# Substitutions in a minibinder against an AbrB/MazE/SpoVT family protein

The target was an AbrB/MazE/SpoVT family DNA-binding domain-containing protein from the Terrabacteria group.

Target sequence: MKSTGIVRKIDNLGRYVIAKEFRTALGIEIHDALECYVDGDKIIIKKHQPGCYVCDSEEEKFIHLYGRNICEKCIQEISDAAEKITAEVIK

Starting binder: GKEEKSSYVRSEFKSKSGFRMSIEFDKSSGKITASANGKRRVVSYDKNAKNRVEQIKSKVKKALKEIDEEDKADILIAILLMNLLKKLEKA

The two are predicted to dock like this:
């Protein structure tokens, strides 16, 4: 853990401004989702990495479609669903 | 369950918080319905048509052109429909 040297006050609405230079360094854009953790007397904030776009599973292998992560399990299930419908259409 | 006279196929995809999306085919009504997060898009074809596979492919392509790429539900519907189209093109 490294000190940034920046000291800022929480405002009268309980807000804390994350400095732009840190947002840029960590690839955080305005409107990005952030996760917040409490560890003893510390608040830890990290960029939320979305899970699978379909099932929300995290820590899976993903395929990237339409700018979204979809896990291999969901991809296979979607393919299977398409196969079932195609089979009935052809009959 | 599937019957020879009327065929119905449904595949549901759920997240940790519940329902996420579905795709279904009702052969008796000539409808394929893709649904996600409260939004649905229906592809209807003439079940008496000689070329129903080609009709369905054409209707799915039309539905894909109408997808709003900024809408999460439409992205999910597009993934379902694109995979269906992929299988139909191989049939």
């Amino acid at each position: 853990m490294k000190s940034t040297g920046i000291v800022r006050k929480i405002d009268n609405l309980g807000r804390y401004v994350i400095a732009k230079e840190f947002r840029t360094a960590l690839g955080i854009e305005i409107h990005d989702a952030l996760e917040c953790y409490v560890d003893g007397d510390k608040i830890i904030i990290k960029k939320h990495q979305p899970g699978c776009y379909v099932c929300d599973s995290e820590e899976e292998k993903f395929i990237h479609l339409y700018g979204r992560n979809i896990c291999e399990k969901c991809i296979q299930e979607i393919s299977d669903a398409a196969e079932k419908i195609t089979a009935e259409v052809i009959k | 369950g599937k019957e020879e006279k009327s065929s119905y196929v449904r595949s549901e995809f759920k997240s940790k918080s519940g329902f996420r999306m579905s795709i279904e085919f009702d052969k008796s009504s000539g409808k394929i319905t893709a649904s996600a997060n409260g939004k649905r898009r229906v592809v209807s074809y003439d079940k008496n048509a000689k070329n129903r596979v080609e009709q369905i492919k054409s209707k799915v392509k039309k539905a894909l052109k109408e997808i709003d790429e900024e809408d999460k539900a439409d992205i999910l519907i597009a993934i379902l429909l694109m995979n269906l189209l992929k299988k139909l093109e191989k049939a």

Every structure was computed, and every effect came from comparing predicted interfaces rather than from measurement.

## I79->L, M82->R and N83->Q

Following I79->L, M82->R and N83->Q in the binder's second helix, predicted binding was essentially unaltered. L79 traded target Y66 for L65 and I78, a similarly hydrophobic setting, while R82 and Q83 kept their predecessors' partners. The starting binder remained the working design.

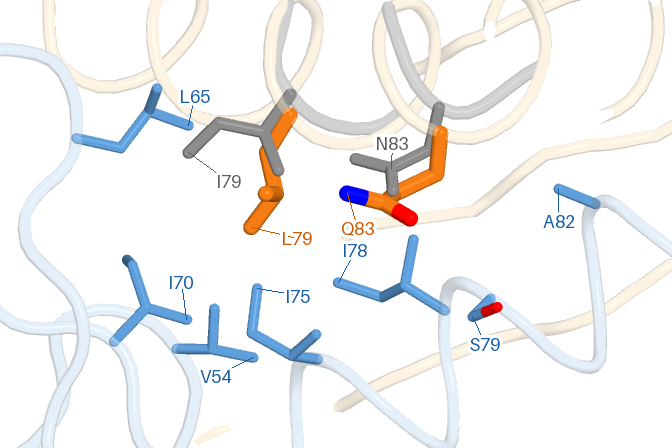
I79->L and N83->Q near target L65, I70 and I78, with old side chains gray, new ones orange and target residues blue. In every panel, a dashed line is a polar contact in that particular model; the description keeps to bonds found in a majority of the models.

## V9->I, S11->E, E69->L and N83->Q

The variant with V9->I, S11->E, E69->L and N83->Q was a stronger predicted binder than the working design. On the binder's first strand, I9 exchanged target E88 for I85, and the acidic E11 formed a salt bridge with target K84. Loop residue L69 gained a backbone hydrogen bond to target R68, and Q83 reached target I75. Any of these could have helped, and all four substitutions entered the working design.

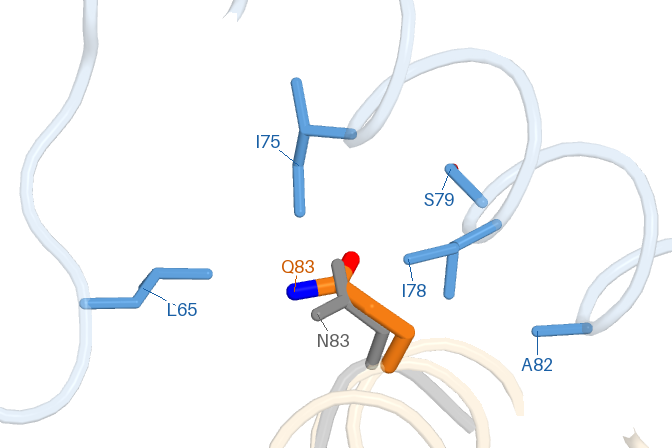
N83->Q near target I75 and I78, with the old binder laid onto the new pose.

## R52->I, I75->L and K87->Y

With R52->I, I75->L and K87->Y, the binder was predicted to bind less readily. In its first helix, R52 had hydrogen-bonded to the backbone of target V89, I90 and K91, which an isoleucine side chain cannot do. In the second, Y87 lost the salt bridge to target E83 and the hydrogen bond to S79. These losses plausibly outweighed L75's added contact with target Y66.

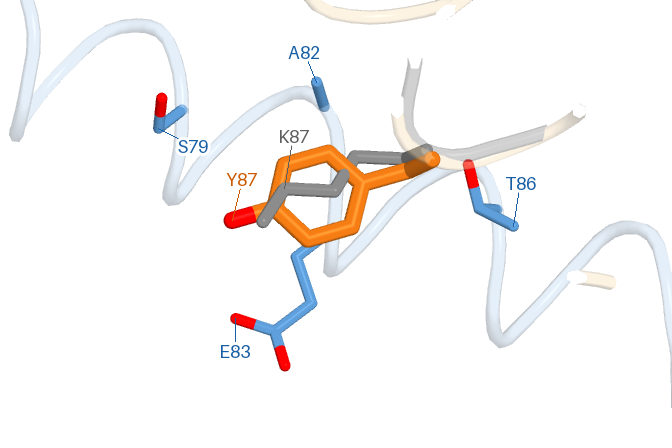
K87->Y beside target S79, A82, E83 and T86.

## S7->N, M21->I, I32->L and Q83->W

Introducing S7->N, M21->I, I32->L and Q83->W brought a decline in predicted binding. Binder loop position 7 lost its hydrogen bond to target E88, and strand residues I21 and L32 only grazed target V54 and I85, respectively. The bulky W83 reached target L65 and S79, apparently without compensating.

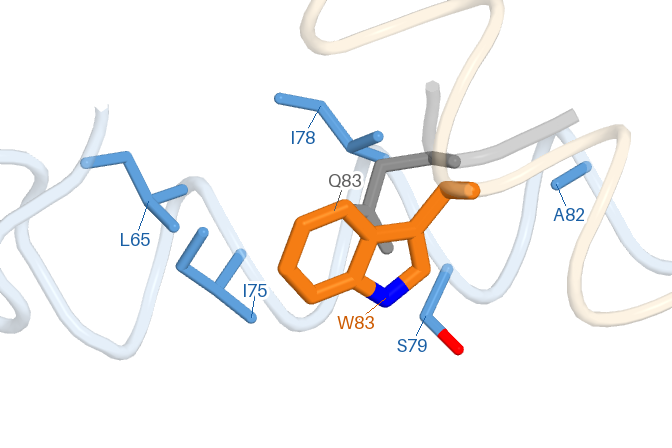
Q83->W among target L65, I75, I78 and S79.

## S7->G, I9->T, M82->K and K87->L

Between the working design and the variant with S7->G, I9->T, M82->K and K87->L, the better predicted binder was the working design. G7 gave up the hydrogen bond to target E88, T9 shifted from target K84 to E88, and K82 scarcely met target Y66. The uncharged L87 still lay against target E83 but could not form a salt bridge.

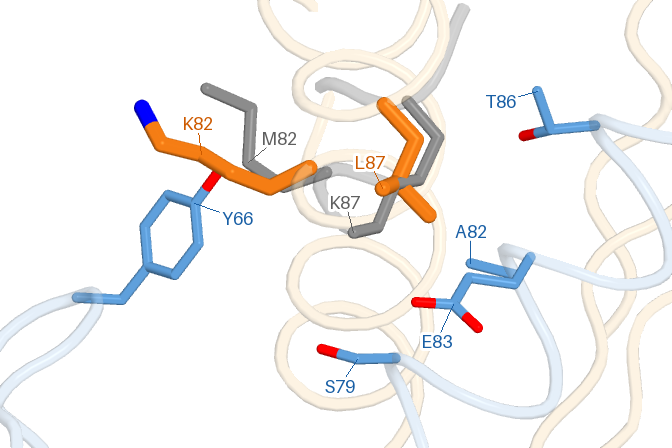
K87->L and M82->K with target Y66, S79 and E83.

## F13->L, F25->Y and I75->L

Computed binding strength for the F13->L, F25->Y and I75->L variant was lower than for the working design. All three positions retained their partners, so their contacts did not explain the decline. Elsewhere, binder S15 and K16 lost hydrogen bonds to target D56 and C55, suggesting a shift in the binder's sheet.

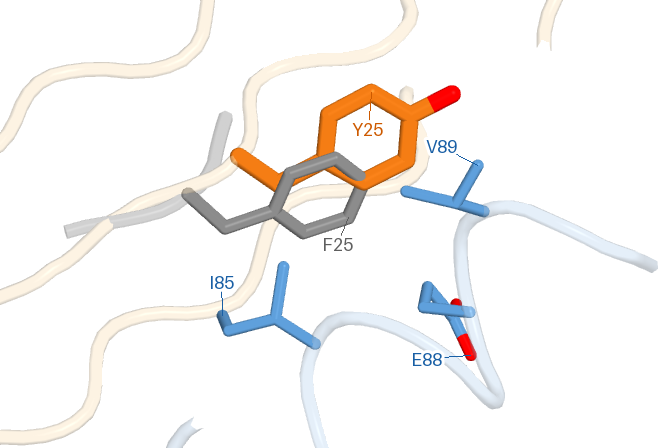
F25->Y against target I85, E88 and V89.

## S7->K, L84->N and A91->V

Following S7->K, L84->N and A91->V, modelled binding was about the same, and the working design stood. K7 replaced a hydrogen bond to target E88 with a salt bridge, the polar N84 in the second helix lost target I85, and V91 stayed against target I90. Gain and loss may have cancelled.

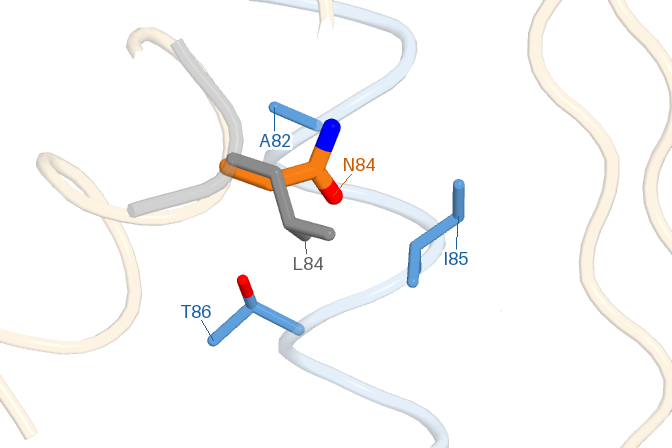
L84->N near target A82, I85 and T86.

## F13->Y, S15->N and K87->R

The F13->Y, S15->N and K87->R variant was about level with the working design in predicted binding and was not kept. Y13 added a hydrogen bond to the backbone of target E77, and N15 preserved one to target D56. R87 lost the salt bridge to target E83 despite its charge, so that interaction was either dispensable here or offset.

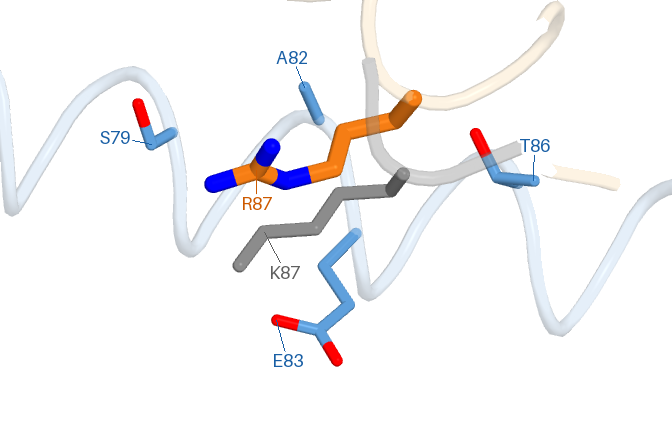
K87->R beside target S79, E83 and T86.

## L64->R, L84->K and K87->R

Carrying L64->R, L84->K and K87->R, the binder was expected to bind far less readily. No reliable bound arrangement emerged, leaving no new contacts to interpret. Binder L84 had rested against target A82 and I85, while L64 in the first helix had skimmed target Y66. Placing charges beside these largely nonpolar surfaces may have been costly.

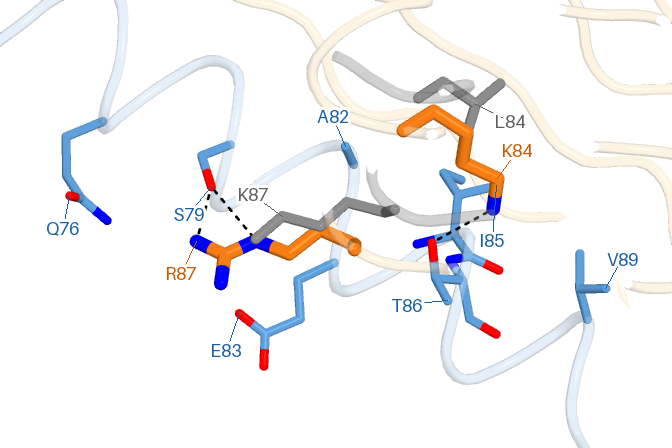
K87->R and L84->K with target A82, E83 and I85.

## I23->W, K72->I and A78->D

Introducing I23->W, K72->I and A78->D produced a large decline in predicted binding, and the binder could not be placed with confidence. The original residues had touched target I85, Y53 and Y66, respectively. Tryptophan might have crowded the binder's second strand, or aspartate buried a charge on its second helix, but neither was tested alone.

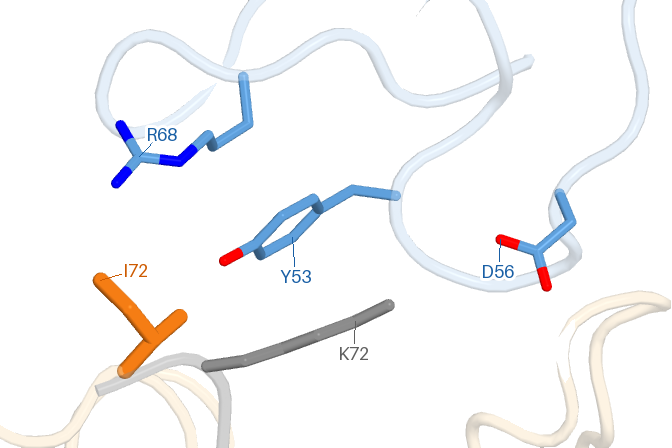
K72->I near target Y53, D56 and R68, with the variant laid onto the earlier design's pose.

## K16->N, M21->Y, I23->M and K72->W

Of the working design and the K16->N, M21->Y, I23->M and K72->W variant, the predictions favored the working design. Y21 added contact with target I78, M23 with target A81 and A82, and W72 with target Y37, while N16 still bonded to target C55. However, binder S15 and S17 lost hydrogen bonds to target D56, which may have outweighed the broader packing.

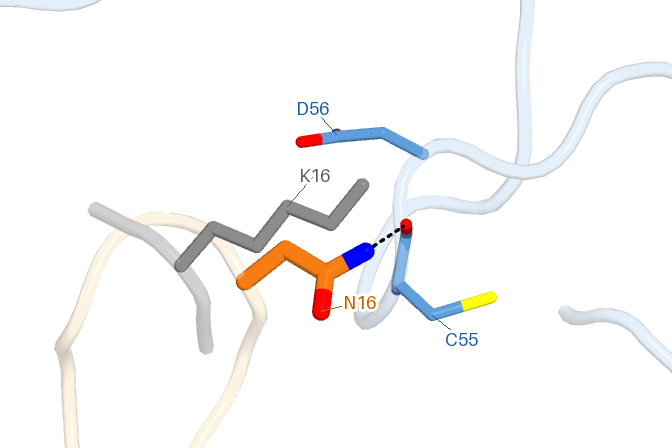
K16->N beside target C55 and D56, with the old binder laid onto the new pose.

## R52->L, L64->I and K87->L

Predicted binding strength with R52->L, L64->I and K87->L was far below that of the working design. L52 lost the hydrogen bonds to the target's C-terminal backbone, L87 lost the polar links to target S79 and E83, and I64 gave up a faint contact with target Y66. Stripping polar anchors from both helices was a likely cause.

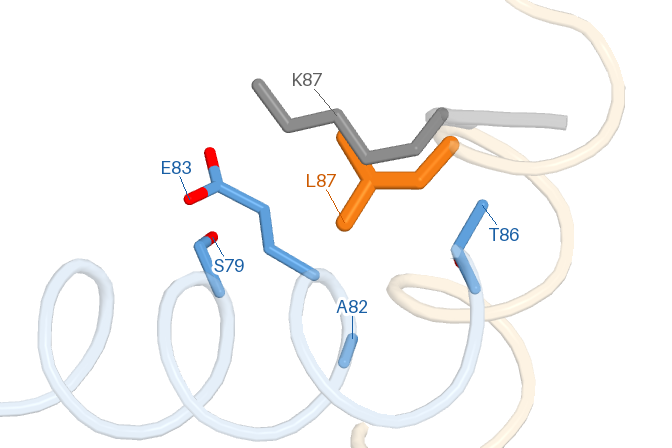
K87->L facing target S79, A82, E83 and T86.

## I9->V, F19->N and M82->R

Following I9->V, F19->N and M82->R, predicted binding was enhanced. On the binder's second strand, F19 had made no lasting contact, whereas the N19 amide hydrogen-bonded to the backbone of target V54. Binder S15 also bonded there, releasing target D56. The restored V9 added target E88, and R82 reached target L65 alongside Y66. No single substitution could be credited, and all three entered the working design.

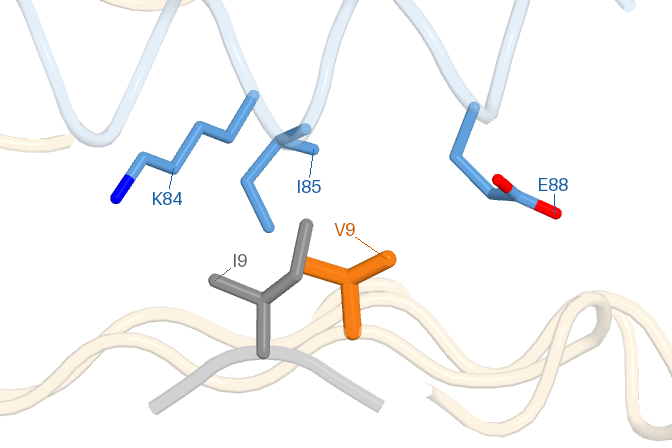
I9->V beside target K84, I85 and E88.

## F25->L, L69->A, L76->Y and I79->L

The F25->L, L69->A, L76->Y and I79->L variant was a weaker predicted binder than the new working design. L25 and L79 kept their partners, and Y76 gained a hydrogen bond to the backbone of target Y53. The small A69, however, lost target Y66 and the backbone bond to R68, possibly loosening the binder's loop.

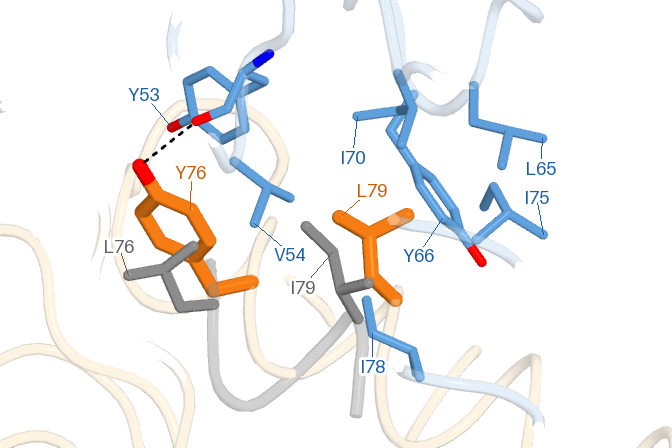
I79->L and L76->Y among target Y53, V54, L65, Y66 and I70.

## R52->A, K72->F, L80->Y and L88->E

With R52->A, K72->F, L80->Y and L88->E, the binder was modelled to bind far less readily. A52 lost the hydrogen bonds to target V89 and K91, and F72 lost one to target Y53. Y80 stayed on target I78, but the charged E88 abandoned leucine's contacts with target T86 and V89. The hold on the target's C-terminal end probably suffered most.

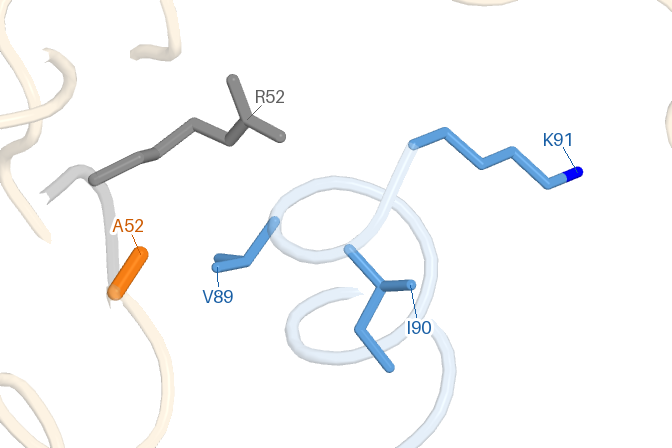
R52->A near target V89, I90 and K91.

## K27->Y, I75->A and L80->F

Introducing K27->Y, I75->A and L80->F lowered computed binding. Binder loop residue Y27 lacked lysine's hydrogen bonds to the backbone of target E88 and K91, and the shortened A75 no longer reached target Y66 or R68. F80 spread onto target A82 and I85, seemingly too little in return.

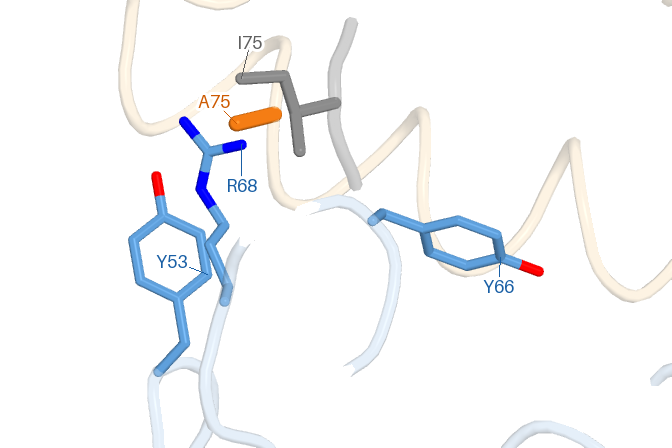
I75->A beside target Y53, Y66 and R68.

## F13->L, I79->N and L88->I

Between the working design and the F13->L, I79->N and L88->I variant, the stronger predicted binder was the working design. L13 lost target A81, the polar N79 lost target L65 and I70, and I88 lost target V89. Each thinned the hydrophobic packing, which could account for the decline.

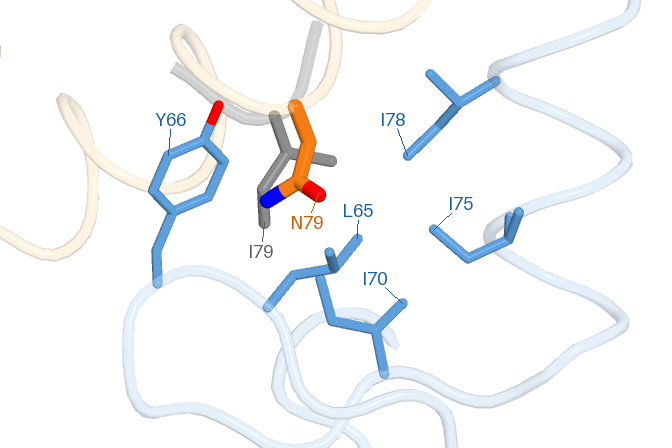
I79->N near target L65, Y66 and I70.

## The final design and what the target wants

The best design came from the I9->V, F19->N and M82->R variant and was predicted to bind far better than the start. Its net substitutions were S11->E, F19->N, E69->L, M82->R and N83->Q.

Final sequence: GKEEKSSYVREEFKSKSGNRMSIEFDKSSGKITASANGKRRVVSYDKNAKNRVEQIKSKVKKALKEIDLEDKADILIAILLRQLLKKLEKA

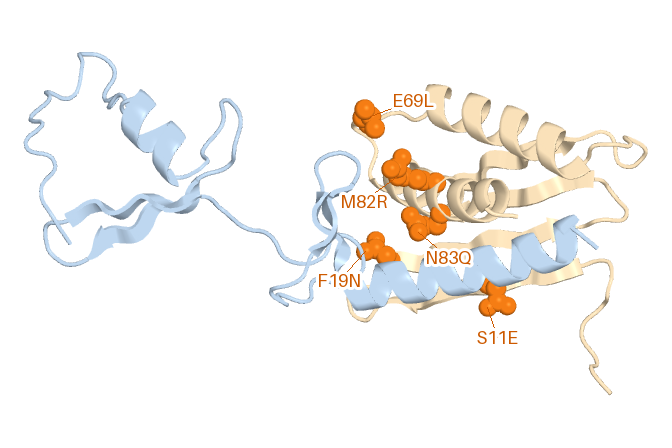
The final complex, with the target pale blue, the binder pale orange and side chains that differ from the start as orange spheres.

The predictions favored hydrophobic coverage of two target surfaces. Binder V9, F13, I23, F25, L80 and L88 lined the target helix from E77 to V89, while binder L69, I75, L76 and I79 covered the patch around target Y53, L65, Y66 and I70.

Around these, they favored long, basic side chains at binder positions 27 and 52 for the target's C-terminal backbone, and lysine at 87 opposite target E83, although arginine was tolerated in one combination. The improved combinations also supplied an acid at 11 for target K84, a small amide at 19 for the backbone of target V54, and arginine at 82 and glutamine at 83 near target Y66 and I78.

They disfavored variants that removed binder R52, made position 87 uncharged, shrank 69 or 75 to alanine, made 79 polar, or put charge at 78, 84 or 88. Because the substitutions always came in groups, each of these preferences remained an inference.